The starting design was an 87-residue helical minibinder that had no reliable modelled position on its target, an HTH hxlR-type domain-containing protein from Streptosporangiaceae. Nothing here was measured: all structures and binding effects are computational predictions.

Target: MGRQESSAEFSDPTPVFQPLQLPPPASNAFDVLTRRWVPQVLYLLCQRQARFSELARALPTMSRRVLMQRLRQLEDEQLIQRIVTPGPPTRITYEITDLGAGLGATLRHAEMWGERYLKARPLP

Starting binder: MKKKKLTEEEKAILKFLQLEFYTFADELIEMYRKGFISSEEVKAMIEDMEEDILEFFKANGLKKLDKEFWKFYNKVEKKVDEEIKKN

Computed backbone of the complex, before any changes:
């Protein structure tokens, strides 16, 4: 009684007007992936944990101020975590979380597309 | 008589890296004052960049510059300590 929807409907699948939609899961993912430098930082941290200077060196066109802001944002959103190792000297490294690592496959597929795109372009 | 050839090139490299380090330290102090990072983060990132510079010296056969850079590092670290204590 509670289930009225069925996969079989009486009418043909006639084309009707279907407004374009960007559903919340896709919108949320794109909000993360379109922040400048965020996909790159996450991609790097999927490889291993890293110090601030290692990330800055890997992304030399990004200012250190922007990198700091991105790391803070990603930490606040629990996509990465900051690890403090005591000692002389105190070490701070950043590590991707399980939630952030969930984007790993997506970022690798973006890289695979990038490789195919470069190969498909005609050389001058 | 001093040979400027080798000293002059090494001076230029050292001066460039000292300026980069000083500028980075100033940026960290500003971010600390705005509440974006903690004093612990300032200190860790200062040490992190120092290590990066020393690795650059090592990789380029410039380990002779380590001692002069350490003198500069100590001056910058002292400045940083004073600035984060004003809070």
């Amino acid at each position: 009684m509670g289930r009225q929807e069925s996969s079989a409907e009486f009418s043909d699948p006639t084309p009707v007007f279907q407004p374009l939609q960007l559903p919340p899961p896709a919108s949320n993912a794109f909000d993360v992936l379109t922040r400048r430098w965020v996909p790159q930082v996450l991609y790097l941290l999927c490889q291993r944990q890293a110090r601030f200077s290692e990330l800055a060196r890997a992304l030399p066109t990004m200012s250190r101020r922007v990198l700091m802001q991105r790391l803070r944002q990603l930490e606040d959103e629990q996509l990465i975590q900051r690890i403090v190792t005591p000692g002389p000297p105190t070490r701070i490294t950043y590590e991707i979380t399980d939630l952030g690592a969930g984007l790993g496959a997506t970022l690798r597929h973006a890289e695979m597309w990038g490789e195919r795109y470069l190969k498909a372009r005609p050389l001058p | 008589m001093k040979k400027k050839k080798l000293t002059e090139e090494e001076k230029a490299i050292l001066k460039f890296l000292q300026l980069e380090f000083y500028t980075f330290a100033d940026e960290l102090i500003e971010m600390y004052r705005k509440g974006f990072i903690s004093s612990e983060e300032v200190k860790a990132m200062i040490e992190d960049m120092e290590e990066d510079i020393l690795e650059f010296f090592k990789a380029n056969g410039l380990k002779k510059l380590d001692k002069e850079f350490w003198k500069f590092y100590n001056k910058v670290e002292k400045k940083v300590d004073e600035e984060i204590k004003k809070n």

Each variant was compared with the parent sequence, meaning the best design up to that point. Mutations are always in the binder.

The first mutation was Ala59 to Glu in helix 2, where the uncertain starting pose left the alanine's contacts unknown. It was predicted to strengthen binding and became the parent sequence. Glu59 made no steady target contact, though its negative charge may have suited the arginine-rich site.

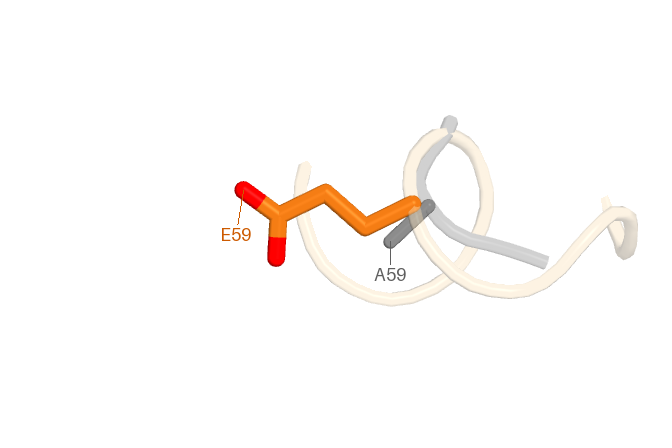
Ala59 to Glu, with no target residue near enough to draw; close-ups show old side chains in gray, new ones in orange and target residues in blue. The close-ups each come from a single predicted structure, whose polar contacts are dashed; a bond that most other predictions lack is treated as absent in the text.

Loop residue Phe36 rested against the target's Arg72. With Phe36 to Asp in the binder, predicted affinity fell, and the pose became uncertain. Aspartate can pair with arginine, but the ring's broad surface apparently served better here.

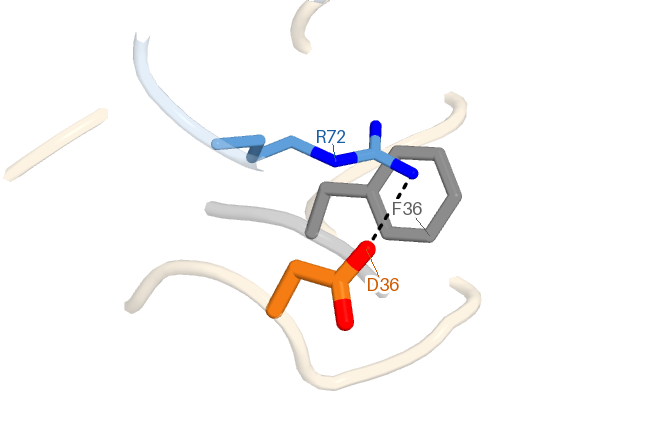
Phe36 to Asp, with target Arg72.

Met49 to Asp replaced a helix 2 side chain lying against the target's Arg64. The variant behaved as a compromised binder in the model, with no dependable placement. A short carboxylate probably could not replace methionine's long, nonpolar contact.

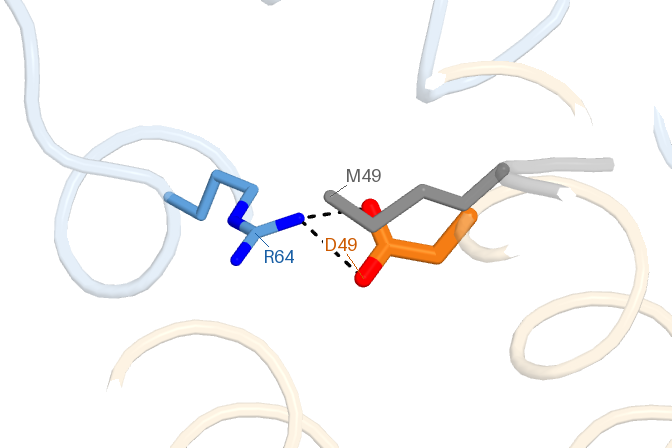
Met49 to Asp, with target Arg64.

Leu28 to Phe enlarged a helix 1 residue that only grazed the target's Met68. The computed outcome was a destabilized complex. No clear pose emerged, and the ring may have been too bulky for the space.

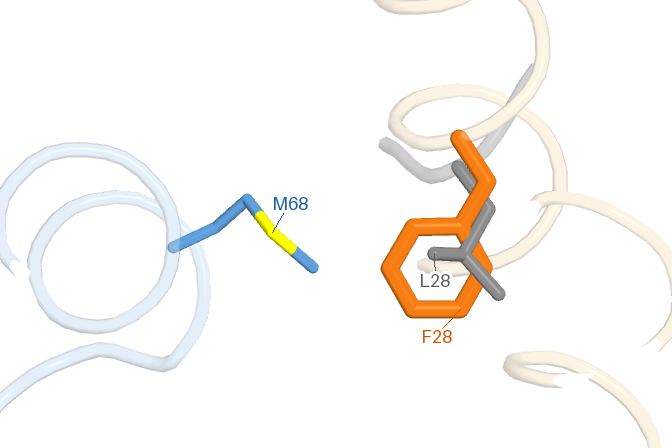
Leu28 to Phe, with target Met68.

Glu41, in helix 2, lay against the target's Arg82 and Ile92 and formed a salt bridge with that arginine. Upon Glu41 to Lys, the complex was predicted to form far less readily. The binder had no settled position, plausibly because an attraction to Arg82 had become a repulsion.

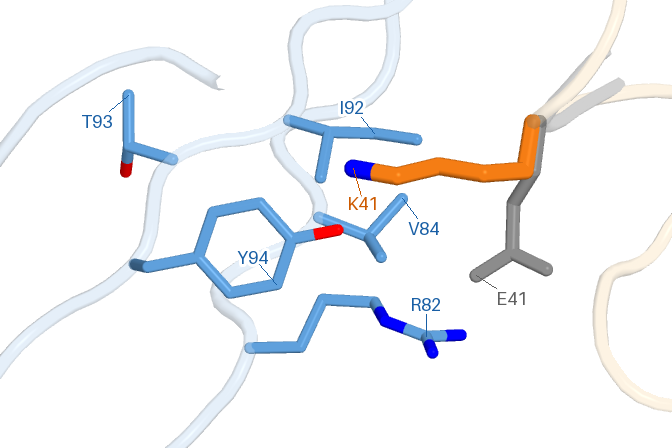
Glu41 to Lys laid onto the earlier pose, with target Arg82, Val84, Ile92, Thr93 and Tyr94.

Thr23 to Gly and Phe24 to Leu came together in helix 1. Thr23 had no steady partner, while Phe24 sat against the target's Phe52, Arg64 and Met68. The predicted binding call was a gain, and both mutations entered the parent sequence. Leu24 kept those partners, and Gly23 brushed the target's Arg65. The binder's Glu20 gained contact with target Ser63 and a hydrogen bond to the Arg64 backbone, and its Glu27 gained a hydrogen bond to target Gln69. Smaller side chains may have let the helix seat better, but neither mutation can be credited separately.

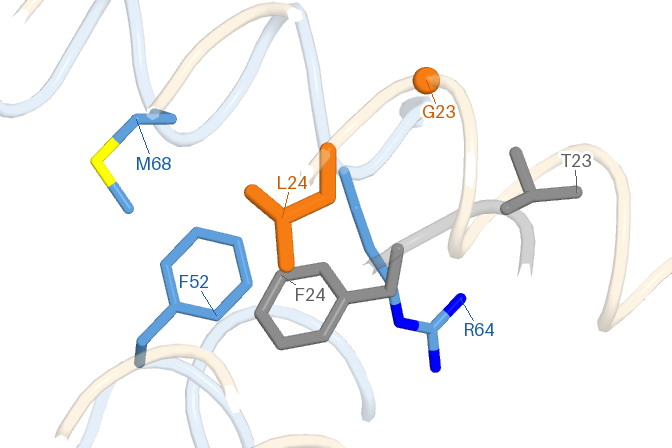
Thr23 to Gly and Phe24 to Leu, with target Phe52, Arg64 and Met68.

Asp52 to Leu and Glu55 to Asn removed two acids from helix 2. Asp52 had touched the target's Ser53, formed salt bridges with Arg57 and Arg64, and hydrogen-bonded to Arg57 through backbone; Glu55 only skimmed Arg57. The pair was predicted to weaken binding greatly and left the pose unresolved. Losing Asp52's bridges was the likelier cause, though this was not isolated.

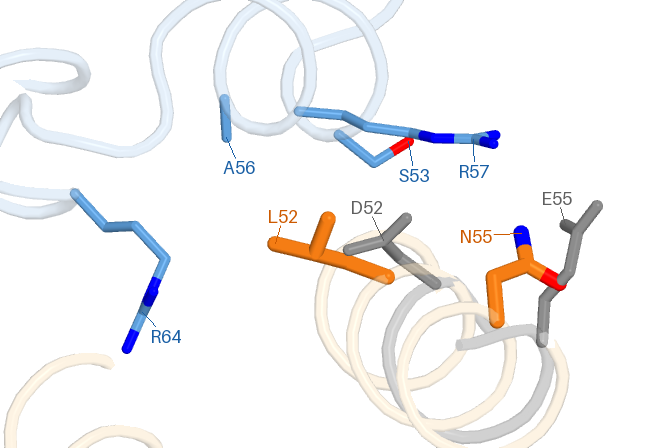
Asp52 to Leu and Glu55 to Asn, with target Ser53, Ala56, Arg57 and Arg64.

The binder's Glu51, also in helix 2, formed salt bridges with the target's Arg51 and Arg91. With Glu51 to Ile, predicted affinity fell sharply. The placement became unreliable, presumably because isoleucine offered those arginines no countercharge.

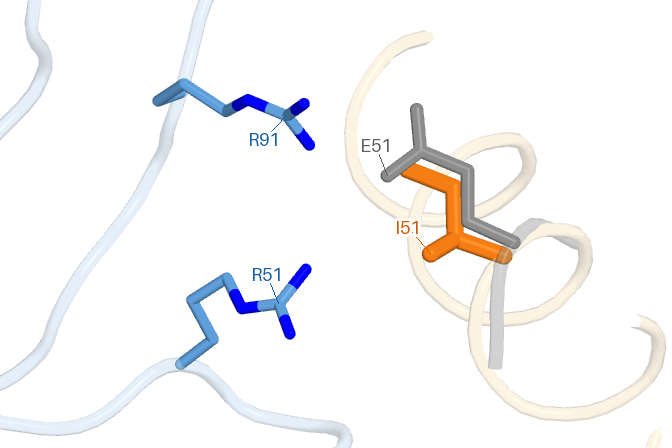
Glu51 to Ile laid onto the earlier pose, with target Arg51 and Arg91.

Asp52 to Gln was combined with Glu59 to Trp. In this parent sequence both acids had salt bridges to the target's Arg57, and Asp52 also to Arg64. The variant was modelled as a severely compromised binder, without a trustworthy pose. Lost charge around Arg57 could explain that, although tryptophan's bulk may have contributed.

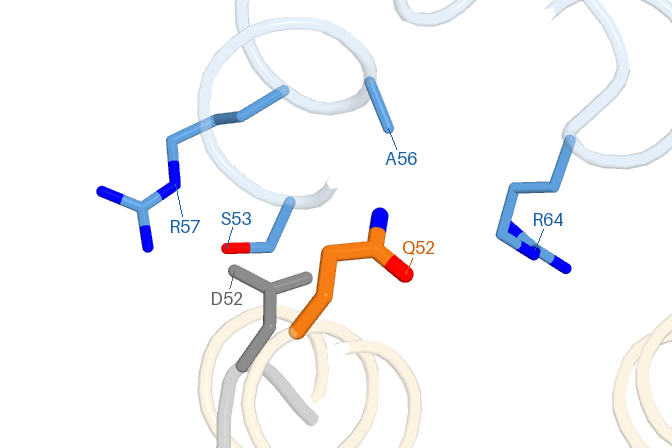
Asp52 to Gln, with target Ser53, Ala56, Arg57 and Arg64.

Leu24 to Phe restored the earlier ring at the position facing target Phe52, Arg64 and Met68. It came with Glu27 to Lys, replacing a residue that lay along target Arg65, Met68 and Gln69 and hydrogen-bonded to the last. The computed outcome was a strongly destabilized complex with no definite arrangement. Since Phe24 had previously been compatible with a pose, lysine beside Arg65 was the stronger suspect.

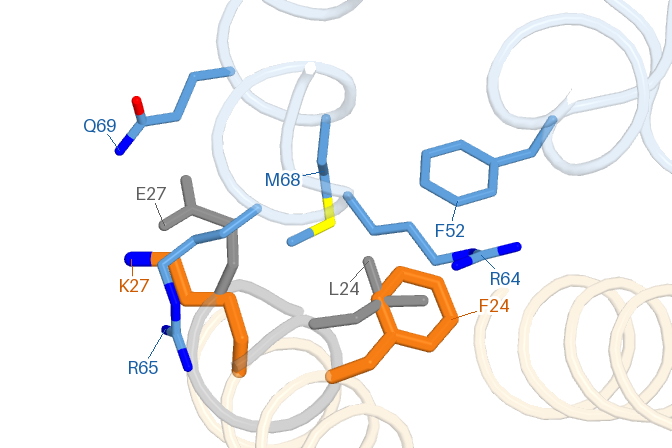
Leu24 to Phe and Glu27 to Lys, with target Phe52, Arg64, Arg65, Met68 and Gln69.

Glu27 to Gln and Asp52 to Ser neutralized the acids facing target Gln69 and Arg57, respectively. The modelled complex formed far less readily. Gln27 still touched target Arg65 and Met68 and hydrogen-bonded to the Arg65 backbone, but lost Gln69. Ser52 only brushed target Ser53 and Arg57. The binder's Glu20 and Leu24 also lost their salt bridge and packing, respectively, with target Arg64, and Leu28 left target Met68. Neutral polar groups seemed poor substitutes in at least one position.

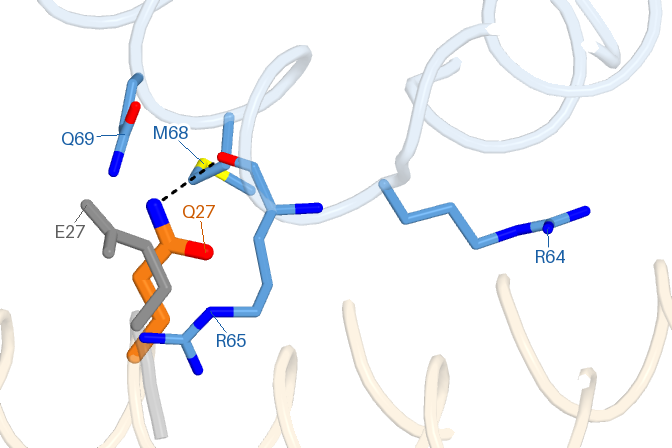
Glu27 to Gln, with target Arg64, Arg65, Met68 and Gln69.

Ala44, in helix 2, nestled against the target's Thr90 and Ile92. The predicted call for Ala44 to Lys was a large loss, and no convincing pose remained. A long, positive side chain probably fitted badly where a methyl group had sufficed.

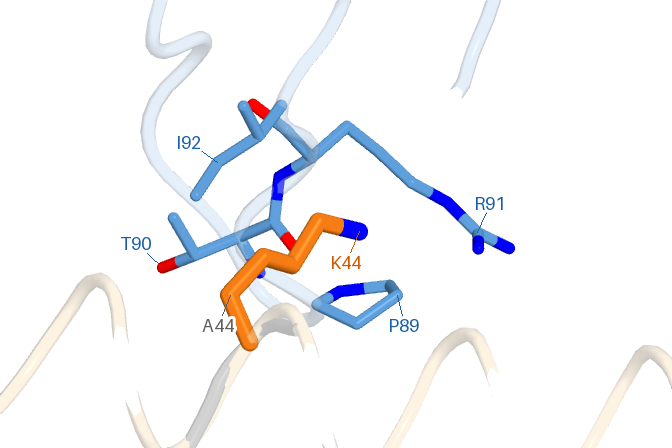
Ala44 to Lys laid onto the earlier pose, with target Pro89, Thr90, Arg91 and Ile92.

Glu20 to Leu changed a helix 1 residue that touched target Ser63 and held Arg64 by a salt bridge and a hydrogen bond to its backbone. It was predicted to weaken binding greatly. The pose was indeterminate, likely because leucine's side chain could supply neither polar interaction.

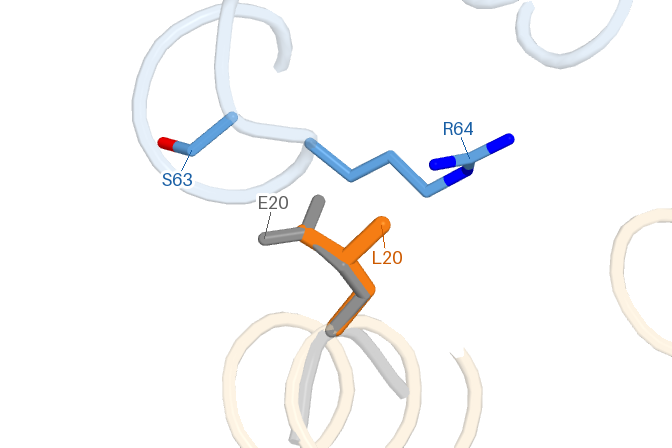
Glu20 to Leu laid onto the earlier pose, with target Ser63 and Arg64.

Leu28 by now rested properly against the target's Met68. With Leu28 to Gln, predicted affinity fell. Gln28 hardly reached Met68, the binder's Glu20 and Glu27 lost target Ser63 and Gln69, respectively, and its Lys34 came near the like-charged target Arg72. Taken with the phenylalanine result, this suggested a preference for a medium-sized aliphatic residue.

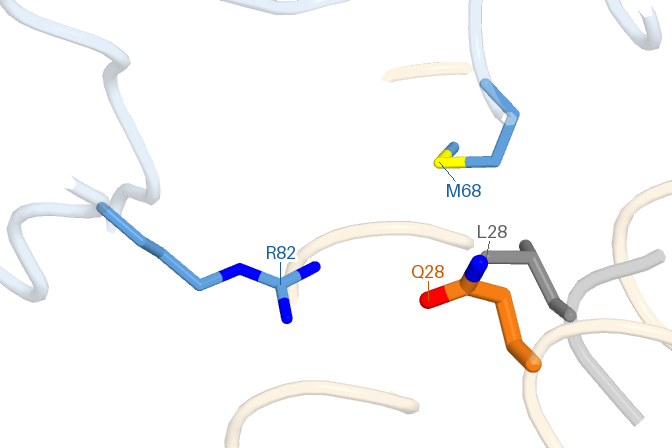
Leu28 to Gln, with target Met68 and Arg82.

Glu27 to Asp shortened the side chain running along target Arg65, Met68 and Gln69 while keeping its charge. The variant behaved as a badly compromised binder in the prediction. Asp27 formed a salt bridge with Arg65 but gave up the packing and the Gln69 hydrogen bond. The binder's Ala44 also lost target Thr90, and Asp52 lost its backbone hydrogen bond with target Arg57. Charge alone seemed insufficient without glutamate's reach.

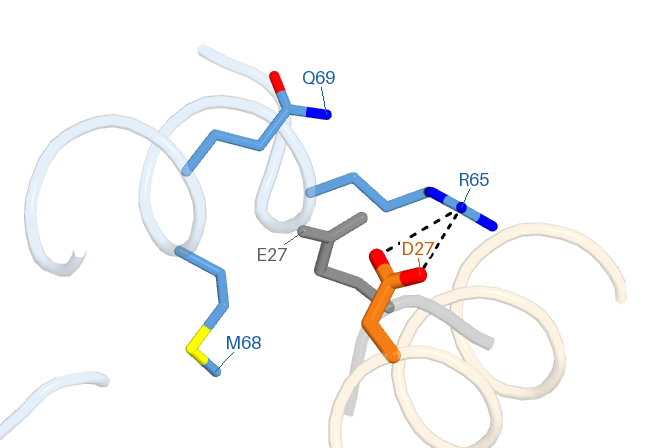
Glu27 to Asp, with target Arg65, Met68 and Gln69.

Asp48 to Gly was paired with Glu55 to Asp in helix 2. Asp48 had a salt bridge with target Arg51 and hydrogen bonds to Ser53's side chain and backbone, whereas Glu55 only grazed target Arg57. The computed outcome was a heavily destabilized complex that could not be placed reliably. Losing Asp48's network was the probable cause, and glycine may have loosened the helix, but neither mutation was tested alone.

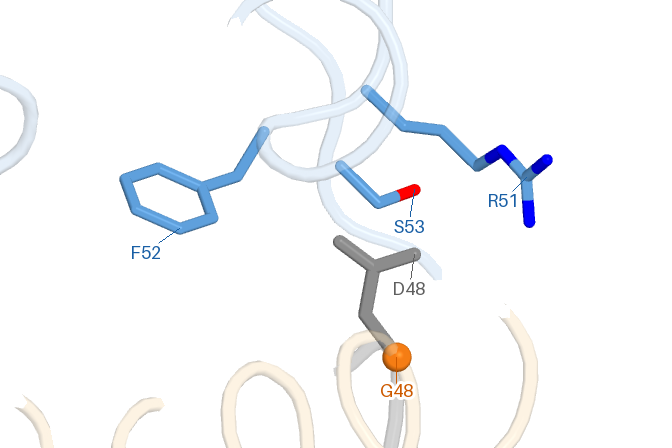
Asp48 to Gly laid onto the earlier pose, with target Arg51, Phe52 and Ser53.

Leu17, in helix 1, had no steady target contact. Upon Leu17 to Glu, the complex was predicted to form far more readily, and the mutation was kept. Glu17 made salt bridges with target Arg57 and Arg64, and the binder's Phe56 came to rest on Arg57. The new pairing apparently outweighed the loss of Glu20's salt bridge and Leu24's packing with target Arg64, and of Glu51's bridge to target Arg51.

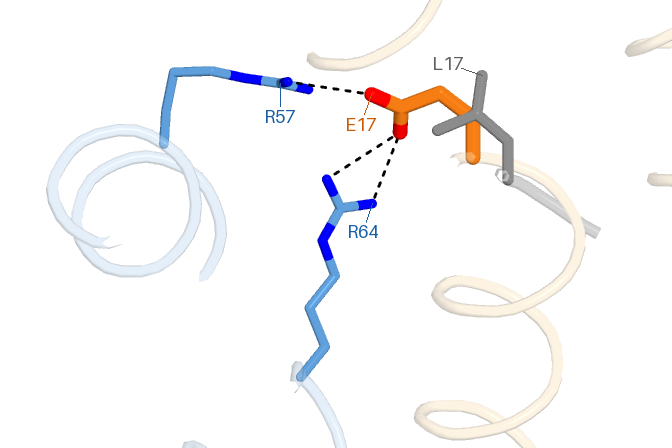
Leu17 to Glu, with target Arg57 and Arg64.

That variant was the best overall, carrying Leu17 to Glu, Thr23 to Gly, Phe24 to Leu and Ala59 to Glu. It was predicted to bind far better than the start, with a confidently modelled interface.

Final binder: MKKKKLTEEEKAILKFEQLEFYGLADELIEMYRKGFISSEEVKAMIEDMEEDILEFFKENGLKKLDKEFWKFYNKVEKKVDEEIKKN

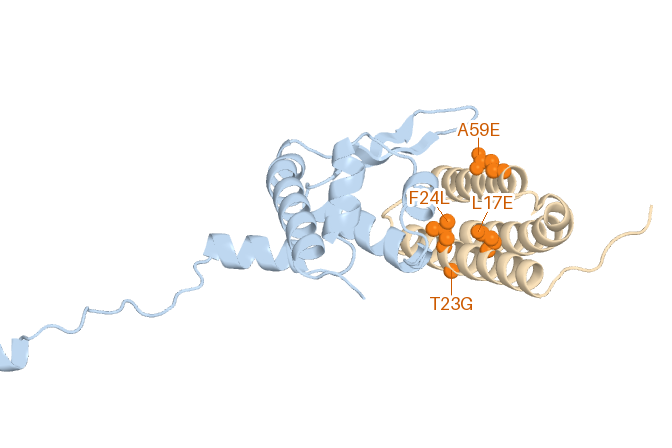
The final complex, with the target pale blue, the binder pale orange and side chains that differ from the start as orange spheres.

For this target, the predictions favored acids placed to meet its arginines: binder Glu17 and Asp52 at Arg57, Glu17 at Arg64, Asp26 and Glu27 at Arg65, Glu41 at Arg82, and Asp48 at Arg51. Binder Glu20 and Glu27 added hydrogen bonds, with position 27 needing glutamate's length, and Glu51 was also worth keeping acidic.

Between those charges, the models favored nonpolar packing. Binder Leu24, Leu28, Met31, Met45 and Met49 covered the patch around target Phe52 and Met68, Phe36 lay against target Arg72, and small Ala44 fitted beside target Thr90 and Ile92. The predictions argued against neutralizing or reversing the interface acids, lysine at 44, a bulky or polar residue at 28, and swapping Phe36 or Met49 for aspartate just because an arginine was nearby.